The target is a UbiD family decarboxylase from Nitrososphaerota, and the sequence used here may be just one domain of it. The site is almost entirely helical, mixing hydrophobic and charged side chains, and the binder is a 117-residue nanobody. Every structure and every change in binding described here comes from computer prediction, not experiment.

Target sequence: MSQIEAQYNEFTNAITQTVSNVDVNLLVKMMYLERKLPDAPPMVELVVDYNSGTNMQNKSEAIRAKYGFPMNVGEHGLTLVGQMGVPLVEEISKDRDIHFISGKATPASY

Starting nanobody: QVQLQESGGGLVQAGGSLRLSCAASGSTSDIFLMGWYRQAPGKQRELVAVIGSSLTGYADSVKGRFTISRDNAKNTVYLQMDSLRPEDTAVYYCNAFAQSDELAGYWGQGTQVTVSS

Here is the predicted structure of the unmutated complex.
């Protein structure tokens, strides 16, 4: 293992402790894209997995009302698509009914 | 190539404050993570604080006393150190990660912080 890789893991582990229910690879990719392209938030497909027993109708209505992203709602979660930054993902992650958040981030079009 | 230059270290009495700065120069557009390590005499270097675009992380020993921040326009990261204790005495190192073709890590030369009781 290289010294660079070990130090990188220490940094990413420290960040994940504050947002423990979010895939660290997603967060790091988003932070990278935000740094490289500061004028345009990345395009993100966010996959939100909820704890069992969660009322998905209520959750989807709340997210649509607050954020307004296109979404697909499933039995156990929902998928959001849109331009978003790390602060928005952090805010979403604070919902205690969320089990885990994952997804993909790419540069915004244009 | 990235160069990191720390400043702001010095001698301070316990309970006092210092603000460290780390200025990045060179190929800085690829830097996306920055942070601080410290090394006390006879101890291993340890993580103090890290900042990405907006998220931050801290070692438990400094939570509530230290604050990391970033000025993206100047490619500069700061470490505000309040309520300093003799146990904070160390050389403080700036560290940065950049991604172009490959992940690269960079270190500054360090700045001494000495906290007297």
């Amino acid at each position: 293992m290289s010294q660079i890789e070990a130090q990188y893991n220490e940094f990413t582990n420290a960040i994940t402790q504050t947002v423990s229910n979010v895939d660290v690879n997603l967060l790091v990719k988003m932070m990278y894209l935000e740094r490289k392209l500061p004028d345009a938030p990345p395009m993100v497909e966010l996959v939100v997995d909820y704890n069992s027993g969660t009322n998905m109708q209520n959750k989807s209505e709340a997210i649509r009302a607050k954020y307004g992203f296109p979404m697909n709602v499933g039995e156990h979660g929902l998928t959001l698509v849109g331009q978003m930054g790390v602060p928005l993902v952090e805010e979403i992650s604070k919902d205690r009914d969320i089990h885990f958040i994952s997804g993909k981030a790419t540069p915004a079009s244009y | 190539q990235v160069q990191l230059q720390e400043s702001g270290g010095g001698l301070v009495q316990a309970g006092g404050s210092l603000r460290l700065s780390c200025a990045a120069s060179g190929s800085t557009s690829d830097i996306f993570l920055m942070g601080w390590y410290r090394q006390a005499p006879g101890k291993q270097r340890e993580l103090v604080a890290v900042i990405g675009s907006s998220l931050t992380g801290y070692a438990d020993s400094v939570k509530g006393r230290f604050t990391i921040s970033r000025d993206n326009a100047k490619n500069t990261v700061y470490l505000q150190m309040d309520s300093l204790r003799p146990e904070d005495t160390a050389v403080y190192y700036c560290n940065a990660f950049a991604q172009s073709d490959e992940l690269a890590g960079y270190w500054g030369q360090g700045t001494q912080v000495t906290v007297s009781s």

Residues are numbered sequentially along each chain, not by an antibody scheme. The site takes in target residues from I4 to V19, from L27 to K36, and around V86, P87 and E90. All three CDRs and part of the framework meet it. Each variant is built on the running best, initially the starting nanobody, and mutations always refer to the binder.

True or false: would G52→K with T56→K cost the binder some of its binding? Prediction: true, and the loss is large. These CDR2 residues only graze target M31 and T18, respectively, and the variant has no reliable docked pose. Two long, charged side chains may be hard to fit here, though neither is tested alone.

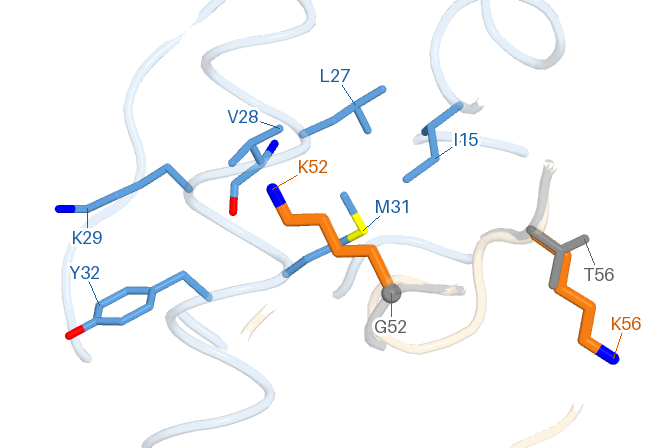
G52→K and T56→K on the earlier pose near target I15, L27, V28 and M31, with old side chains gray, new ones orange and target residues blue. These views use one predicted model apiece and draw its polar contacts as dashes; the text follows the consensus of the predictions, so the two can differ.

Should S53→K with F97→L go into affinity maturation? Prediction: no, the pair seems to undermine binding badly. S53 in CDR2 lies against target M31 and hydrogen-bonds to E34, while F97 in CDR3 contacts target I4, Q7, Y8 and F11. With both replaced, no convincing complex emerges, and the blame cannot be divided.

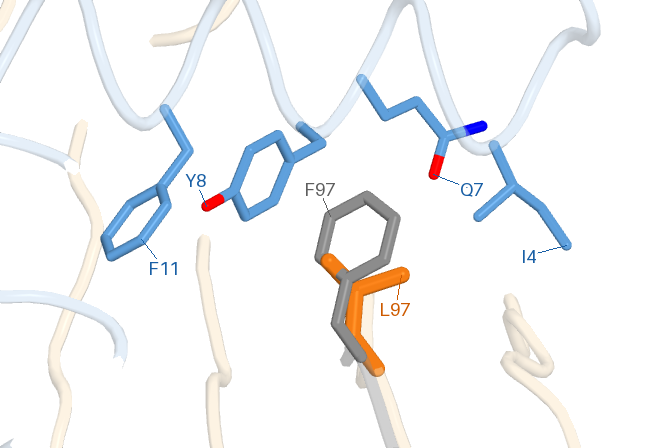
F97→L beside target I4, Q7, Y8 and F11.

How does L33→Y compare with the running best? Prediction: it probably underperforms by a wide margin. L33 in CDR1 nestles among target Y8, F11 and M31, and with tyrosine there the binder finds no dependable placement. A rigid ring with a polar tip plausibly fits this hydrophobic spot poorly.

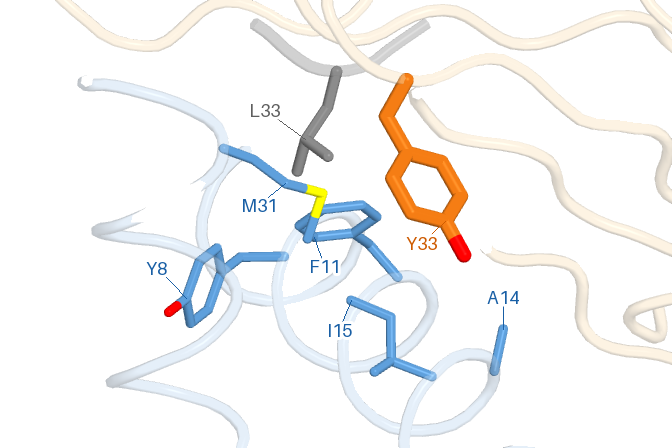
L33→Y among target Y8, F11, I15 and M31.

Would S53→H, N95→M and G105→L be a step backward? Prediction: no, more like standing still. Histidine preserves the serine's contacts with target M31 and E34, hydrogen bond included. In CDR3, methionine meets target F11 as asparagine did, and leucine firms up a faint contact with target I4. Binder K63 gains a hydrogen bond to target Q17, but binder F32 leaves target R35. The set is not kept.

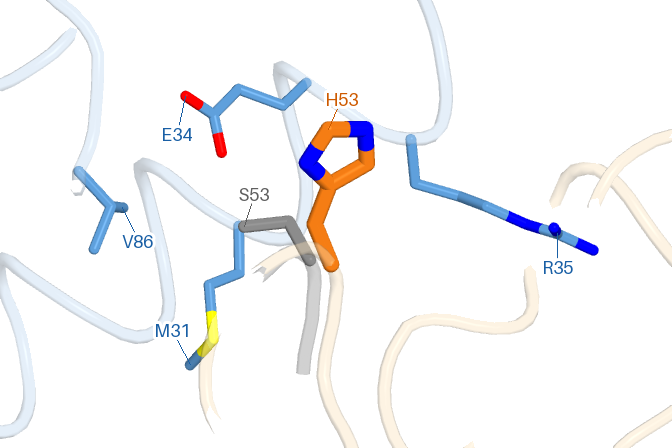
S53→H beside target M31, E34, R35 and V86.

Does L33→S with T56→I strengthen binding? Prediction: no, binding gets much weaker, and the pose becomes uncertain. Serine removes most of the hydrocarbon that faced target Y8, F11 and M31, a plausible cause, although the isoleucine near target T18 may contribute.

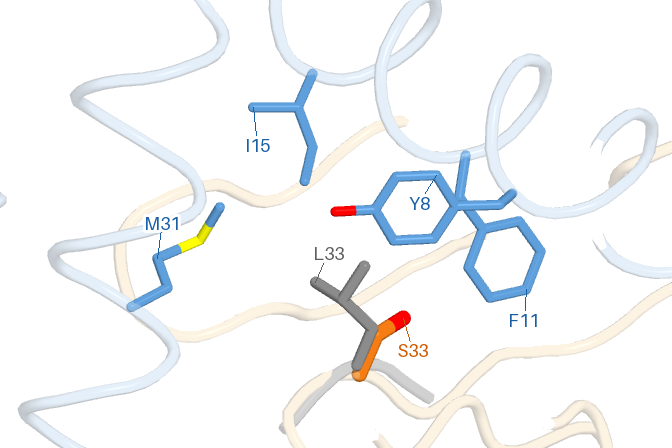
L33→S on the earlier pose, with target Y8, F11, I15 and M31.

Should D30→N be avoided? Prediction: no, it boosts binding. This CDR1 residue trades a salt bridge with target K36 for a neutral hydrogen bond to the same lysine. Charges are costly to strip of water, so an amide may be the cheaper partner, though the contacts alone do not explain the gain. This variant becomes the running best.

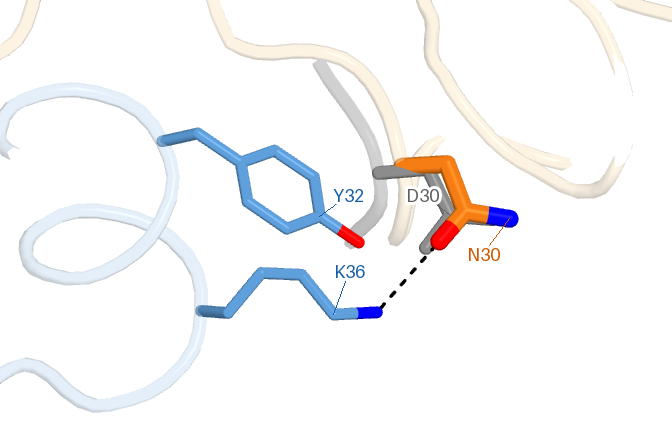
D30→N near target Y32 and K36.

True or false: would T28→V with S29→T cost the binder some of its binding? Prediction: false, binding is retained. In CDR1, valine brushes target R35 as lightly as threonine did, and position 29 loses only a faint touch on target K36. Little seems to ride on these small swaps, and they are left behind.

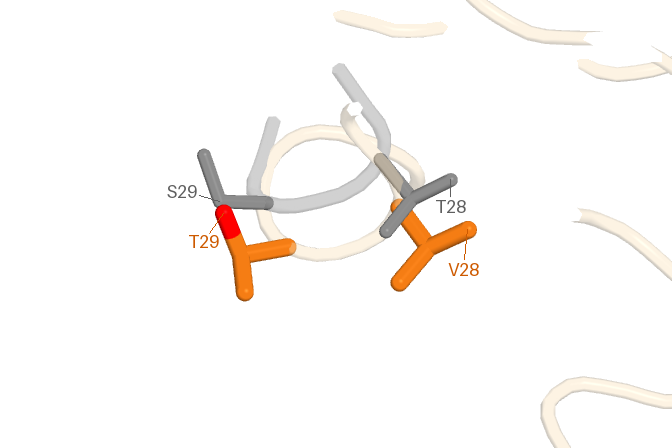
T28→V and S29→T, with no target residue close enough to draw.

Should S53→G, G57→A and L103→R go into affinity maturation? Prediction: optional, as binding seems unaffected. Glycine gives up the hydrogen bond to target E34, alanine in CDR2 settles against target A14, and arginine in CDR3 keeps target Y8 but loses I4. Elsewhere, binder W107 gains a hydrogen bond to target Q7, while binder V50 slips off target A14 and I15. Gains and losses may cancel, and the running best stays.

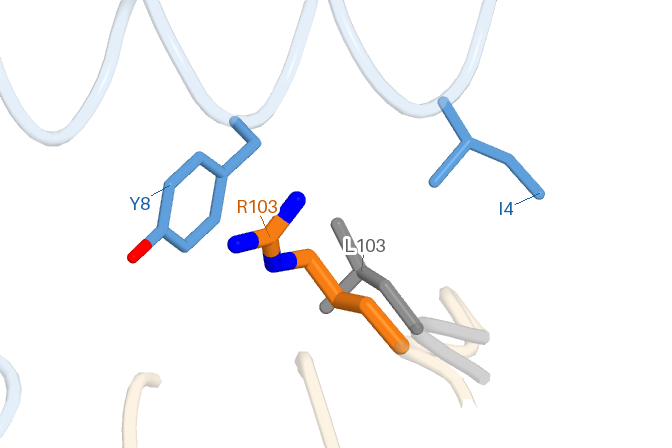
L103→R beside target I4 and Y8.

How do L55→I, G57→A and Q99→M compare with the running best? Prediction: together they probably outperform it. Isoleucine in CDR2 keeps target L27, M31 and V86, exchanging I15 for V19 and E90. Alanine again rests on target A14, and methionine replaces glutamine in CDR3 against target Y32. Better hydrophobic fit is a reasonable reading, but no single mutation can claim the credit. All three carry forward.

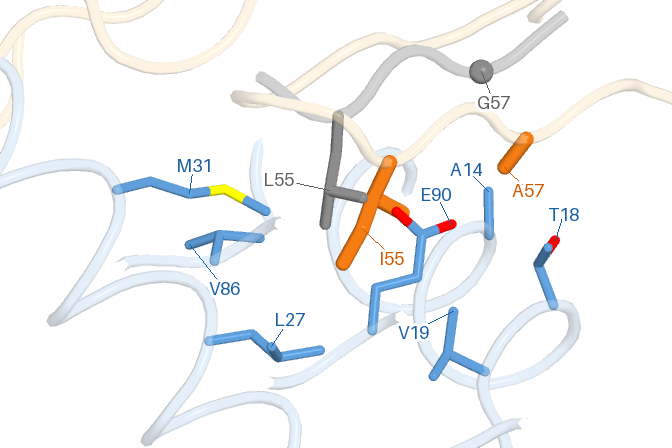
L55→I and G57→A with target A14, V19, L27, M31, V86 and E90.

Would G35→Y be a step backward? Prediction: yes, binding worsens sharply. This CDR1 glycine just skims target F11, and the tyrosine variant fails to dock convincingly. The absence of a side chain may be what leaves room for the target's ring.

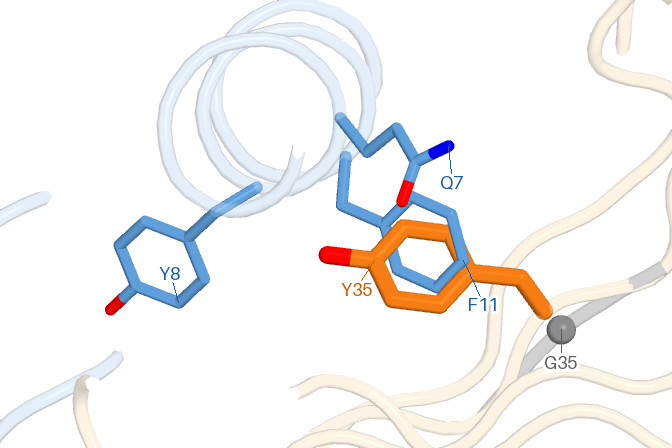
G35→Y on the earlier pose, near target Q7, Y8 and F11.

Does I55→P strengthen binding? Prediction: no, it weakens binding greatly. Isoleucine touches target V19, L27, M31, V86 and E90, whereas proline yields no trustworthy pose. Its short ring probably cannot fill that space and may also distort CDR2.

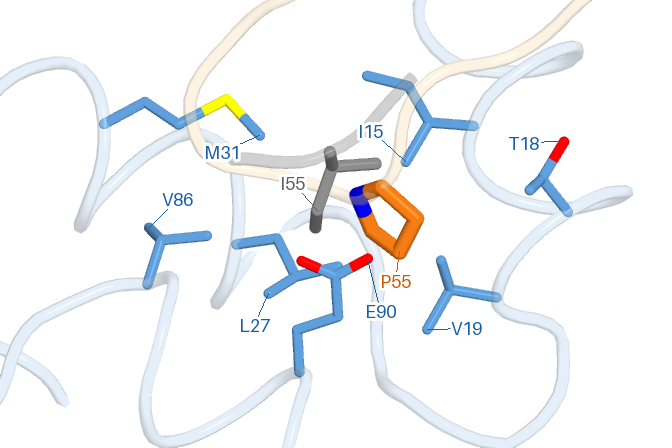
I55→P on the earlier pose, among target V19, L27, M31, V86 and E90.

Should the combination of T28→Y, S29→T and L103→N be avoided? Prediction: yes, binding drops steeply, leaving no clear docking arrangement. Beforehand, the T28 backbone hydrogen-bonds to target R35, S29 is peripheral, and L103 covers target I4 and Y8. Since S29→T was tolerated earlier, suspicion falls on the bulky tyrosine or the short, polar asparagine.

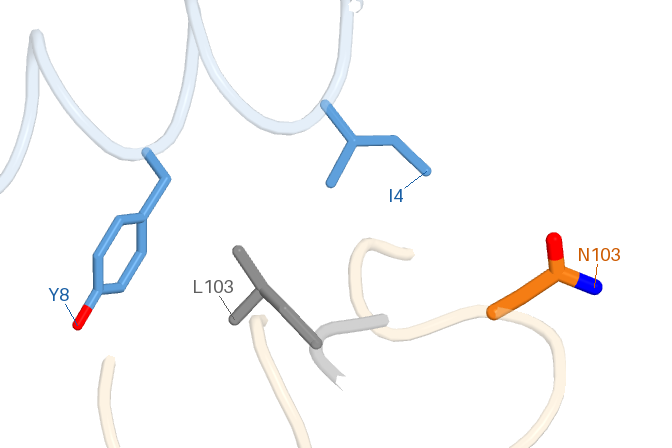
L103→N on the earlier pose, beside target I4 and Y8.

True or false: would G35→L, S53→I and F97→Y cost the binder some of its binding? Prediction: true, much of it, and the complex is no longer well defined. Isoleucine cannot make the serine's hydrogen bond to target E34, and tyrosine adds a hydroxyl near target Y8 and F11. Leucine crowding target F11 would echo G35→Y, but the three effects are inseparable.

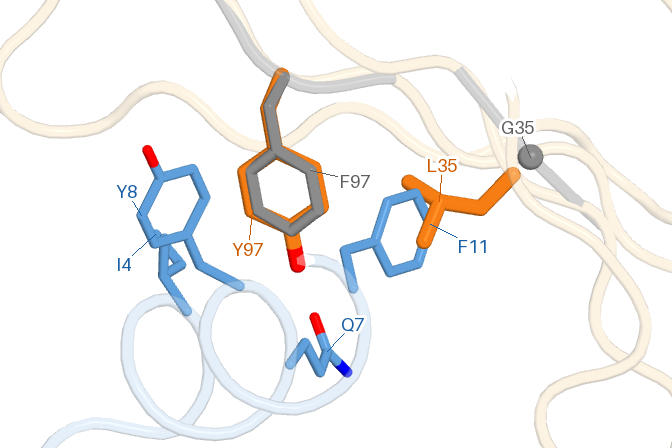
F97→Y and G35→L on the earlier pose, with target I4, Q7, Y8 and F11.

Should A57→M with L103→V go into affinity maturation? Prediction: no, it seems to undermine binding severely, with no credible pose remaining. Methionine may be too long where alanine sits against target A14, or valine too short to reach target I4 and Y8. Staying hydrophobic is apparently not enough.

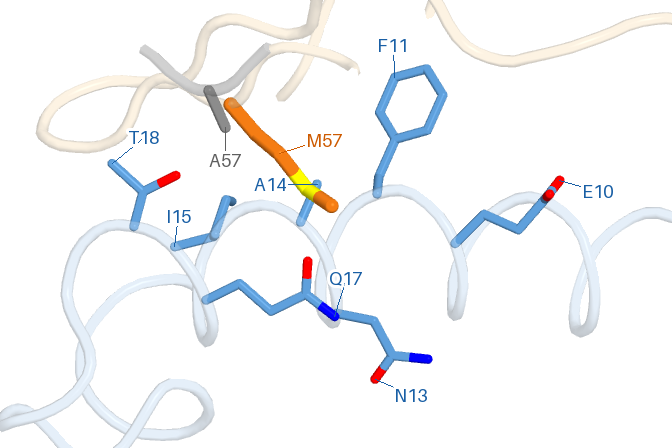
A57→M on the earlier pose, near target F11, A14, I15 and T18.

How does S54→K with F97→I compare with the running best? Prediction: it probably falls far short. Lysine in CDR2 stays against target P87 but loses the serine's hydrogen bond to E90. Isoleucine keeps target I4 and F11 while dropping Q7 and Y8. Binder F32, Y37 and V50 also shed contacts, suggesting a broader loosening.

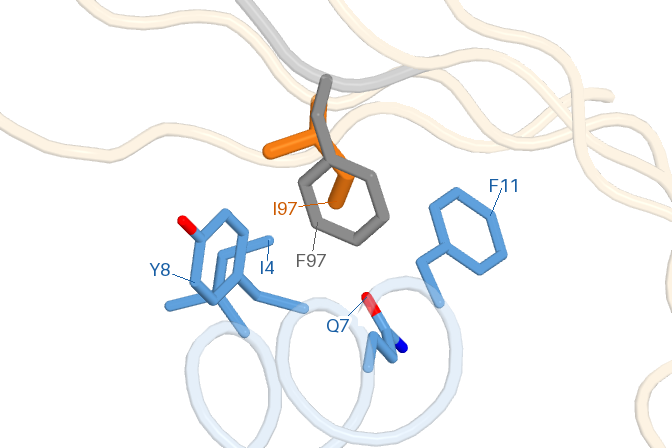
F97→I beside target I4, Q7, Y8 and F11.

Would L33→R be a step backward? Prediction: yes, a big one, and the binder has no settled position. Arginine would put a charge among target Y8, F11 and M31. Taken with the tyrosine and serine variants, this suggests the spot needs both leucine's size and its nonpolar character.

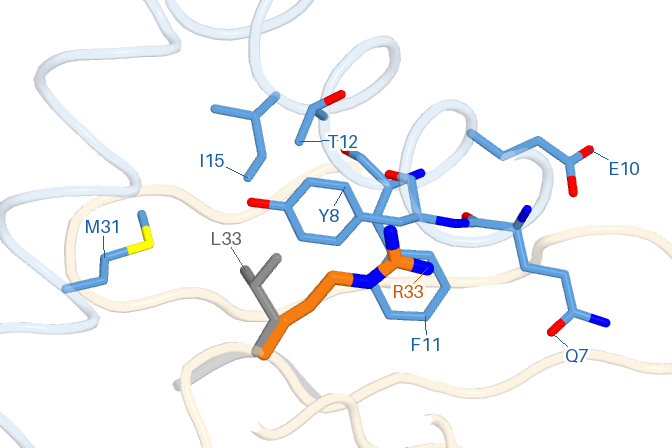
L33→R on the earlier pose, among target Y8, F11, I15 and M31.

Does I31→K strengthen binding? Prediction: no, binding gets far weaker, and no reliable complex forms. This CDR1 residue hydrogen-bonds to target R35 through its backbone, which lysine could also do, so the contact does not explain the loss. Repulsion from target R35 and K36 is one possibility.

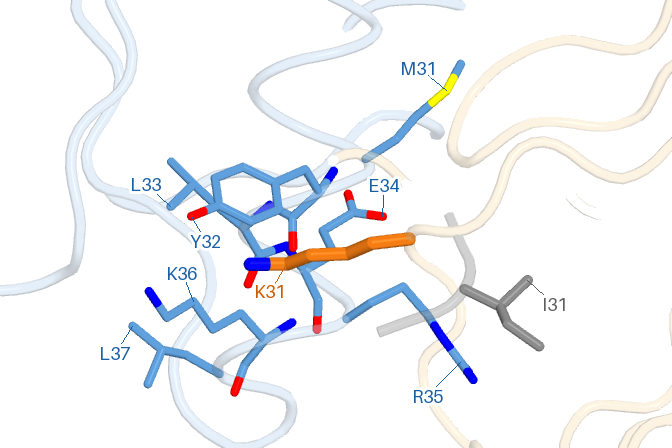
I31→K on the earlier pose, near target E34, R35 and K36.

Should M34→T with S53→G be avoided? Prediction: no, the pair boosts binding. Threonine in CDR1 touches target F11 as faintly as methionine did, and glycine gives up the hydrogen bond to target E34 and the contact with V86. Framework N72 gains a hydrogen bond to target R35, while binder I55 leaves target E90. A subtle reseating may be responsible, but the contacts offer no full explanation. Both mutations join the running best.

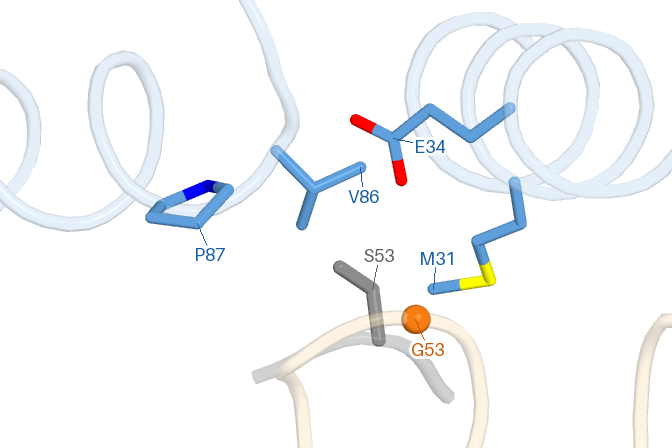
S53→G near target M31, E34, V86 and P87.

True or false: would I55→L, F97→L and D101→G cost the binder some of its binding? Prediction: true, binding is weaker. Leucine at 55 loses target L27, leucine at 97 still meets target Q7, Y8 and F11, and position 101 in CDR3 has no lasting contact either way. Binder F32 and L33 pick up target V28, but L33 loses target Y8, V50 loses target I15, and W107 loses its hydrogen bond to target Q7. Looser packing is a plausible cause, and the variant is dropped.

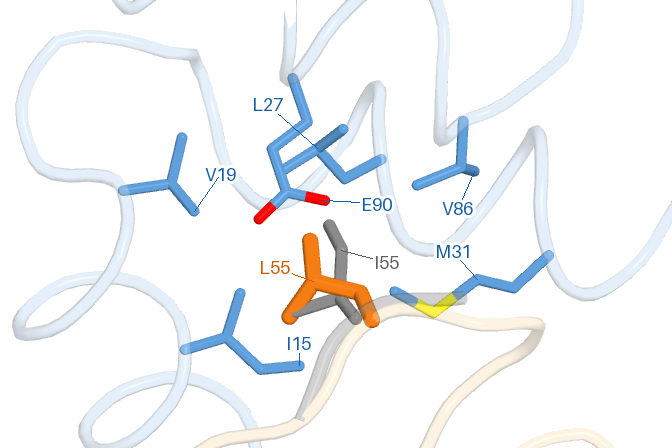
I55→L among target I15, V19, L27, M31 and V86.

The best design overall carries D30→N, M34→T, S53→G, L55→I, G57→A and Q99→M. It is predicted to bind far better than the starting nanobody, with a confidently modelled interface.

Final nanobody: QVQLQESGGGLVQAGGSLRLSCAASGSTSNIFLTGWYRQAPGKQRELVAVIGGSITAYADSVKGRFTISRDNAKNTVYLQMDSLRPEDTAVYYCNAFAMSDELAGYWGQGTQVTVSS

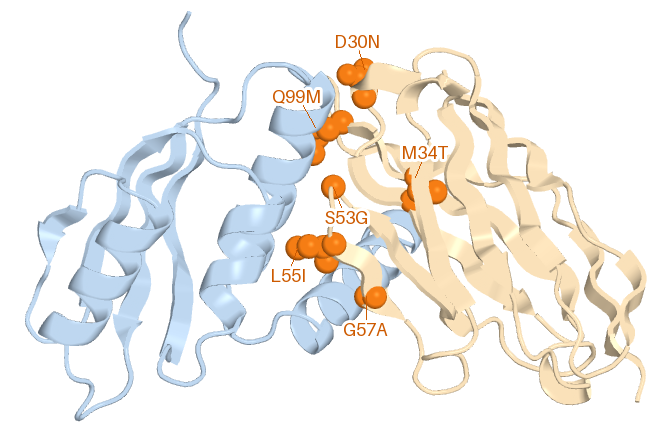
The final complex, with the target pale blue, the binder pale orange and side chains that differ from the start as orange spheres.

The predictions favor close hydrophobic packing around target Y8 and F11. On the binder, that means leucine at 33, phenylalanine at 97 and glycine at 35, supported by Y37, L47, V50 and L103. Every variant that replaces F97 fares worse, though each carries other mutations too. A second patch, target I15, V19, L27, M31 and V86, suits a branched aliphatic residue at binder position 55, with isoleucine in the best design. Small residues do well nearby at 53 and 57, and methionine at 99 sits comfortably on target Y32.

At the polar edges, the predictions favor neutral partners: asparagine at binder position 30, backbone and N72 hydrogen bonds to target R35, and Y37 and W107 bonding to target E10 and Q7. The hydrogen bond to target E34 appears dispensable. They argue against bulk at binder position 35, proline at 55, polar or charged replacements at 33, and lysine in CDR1 or CDR2, which comes with a large predicted loss wherever it is tried.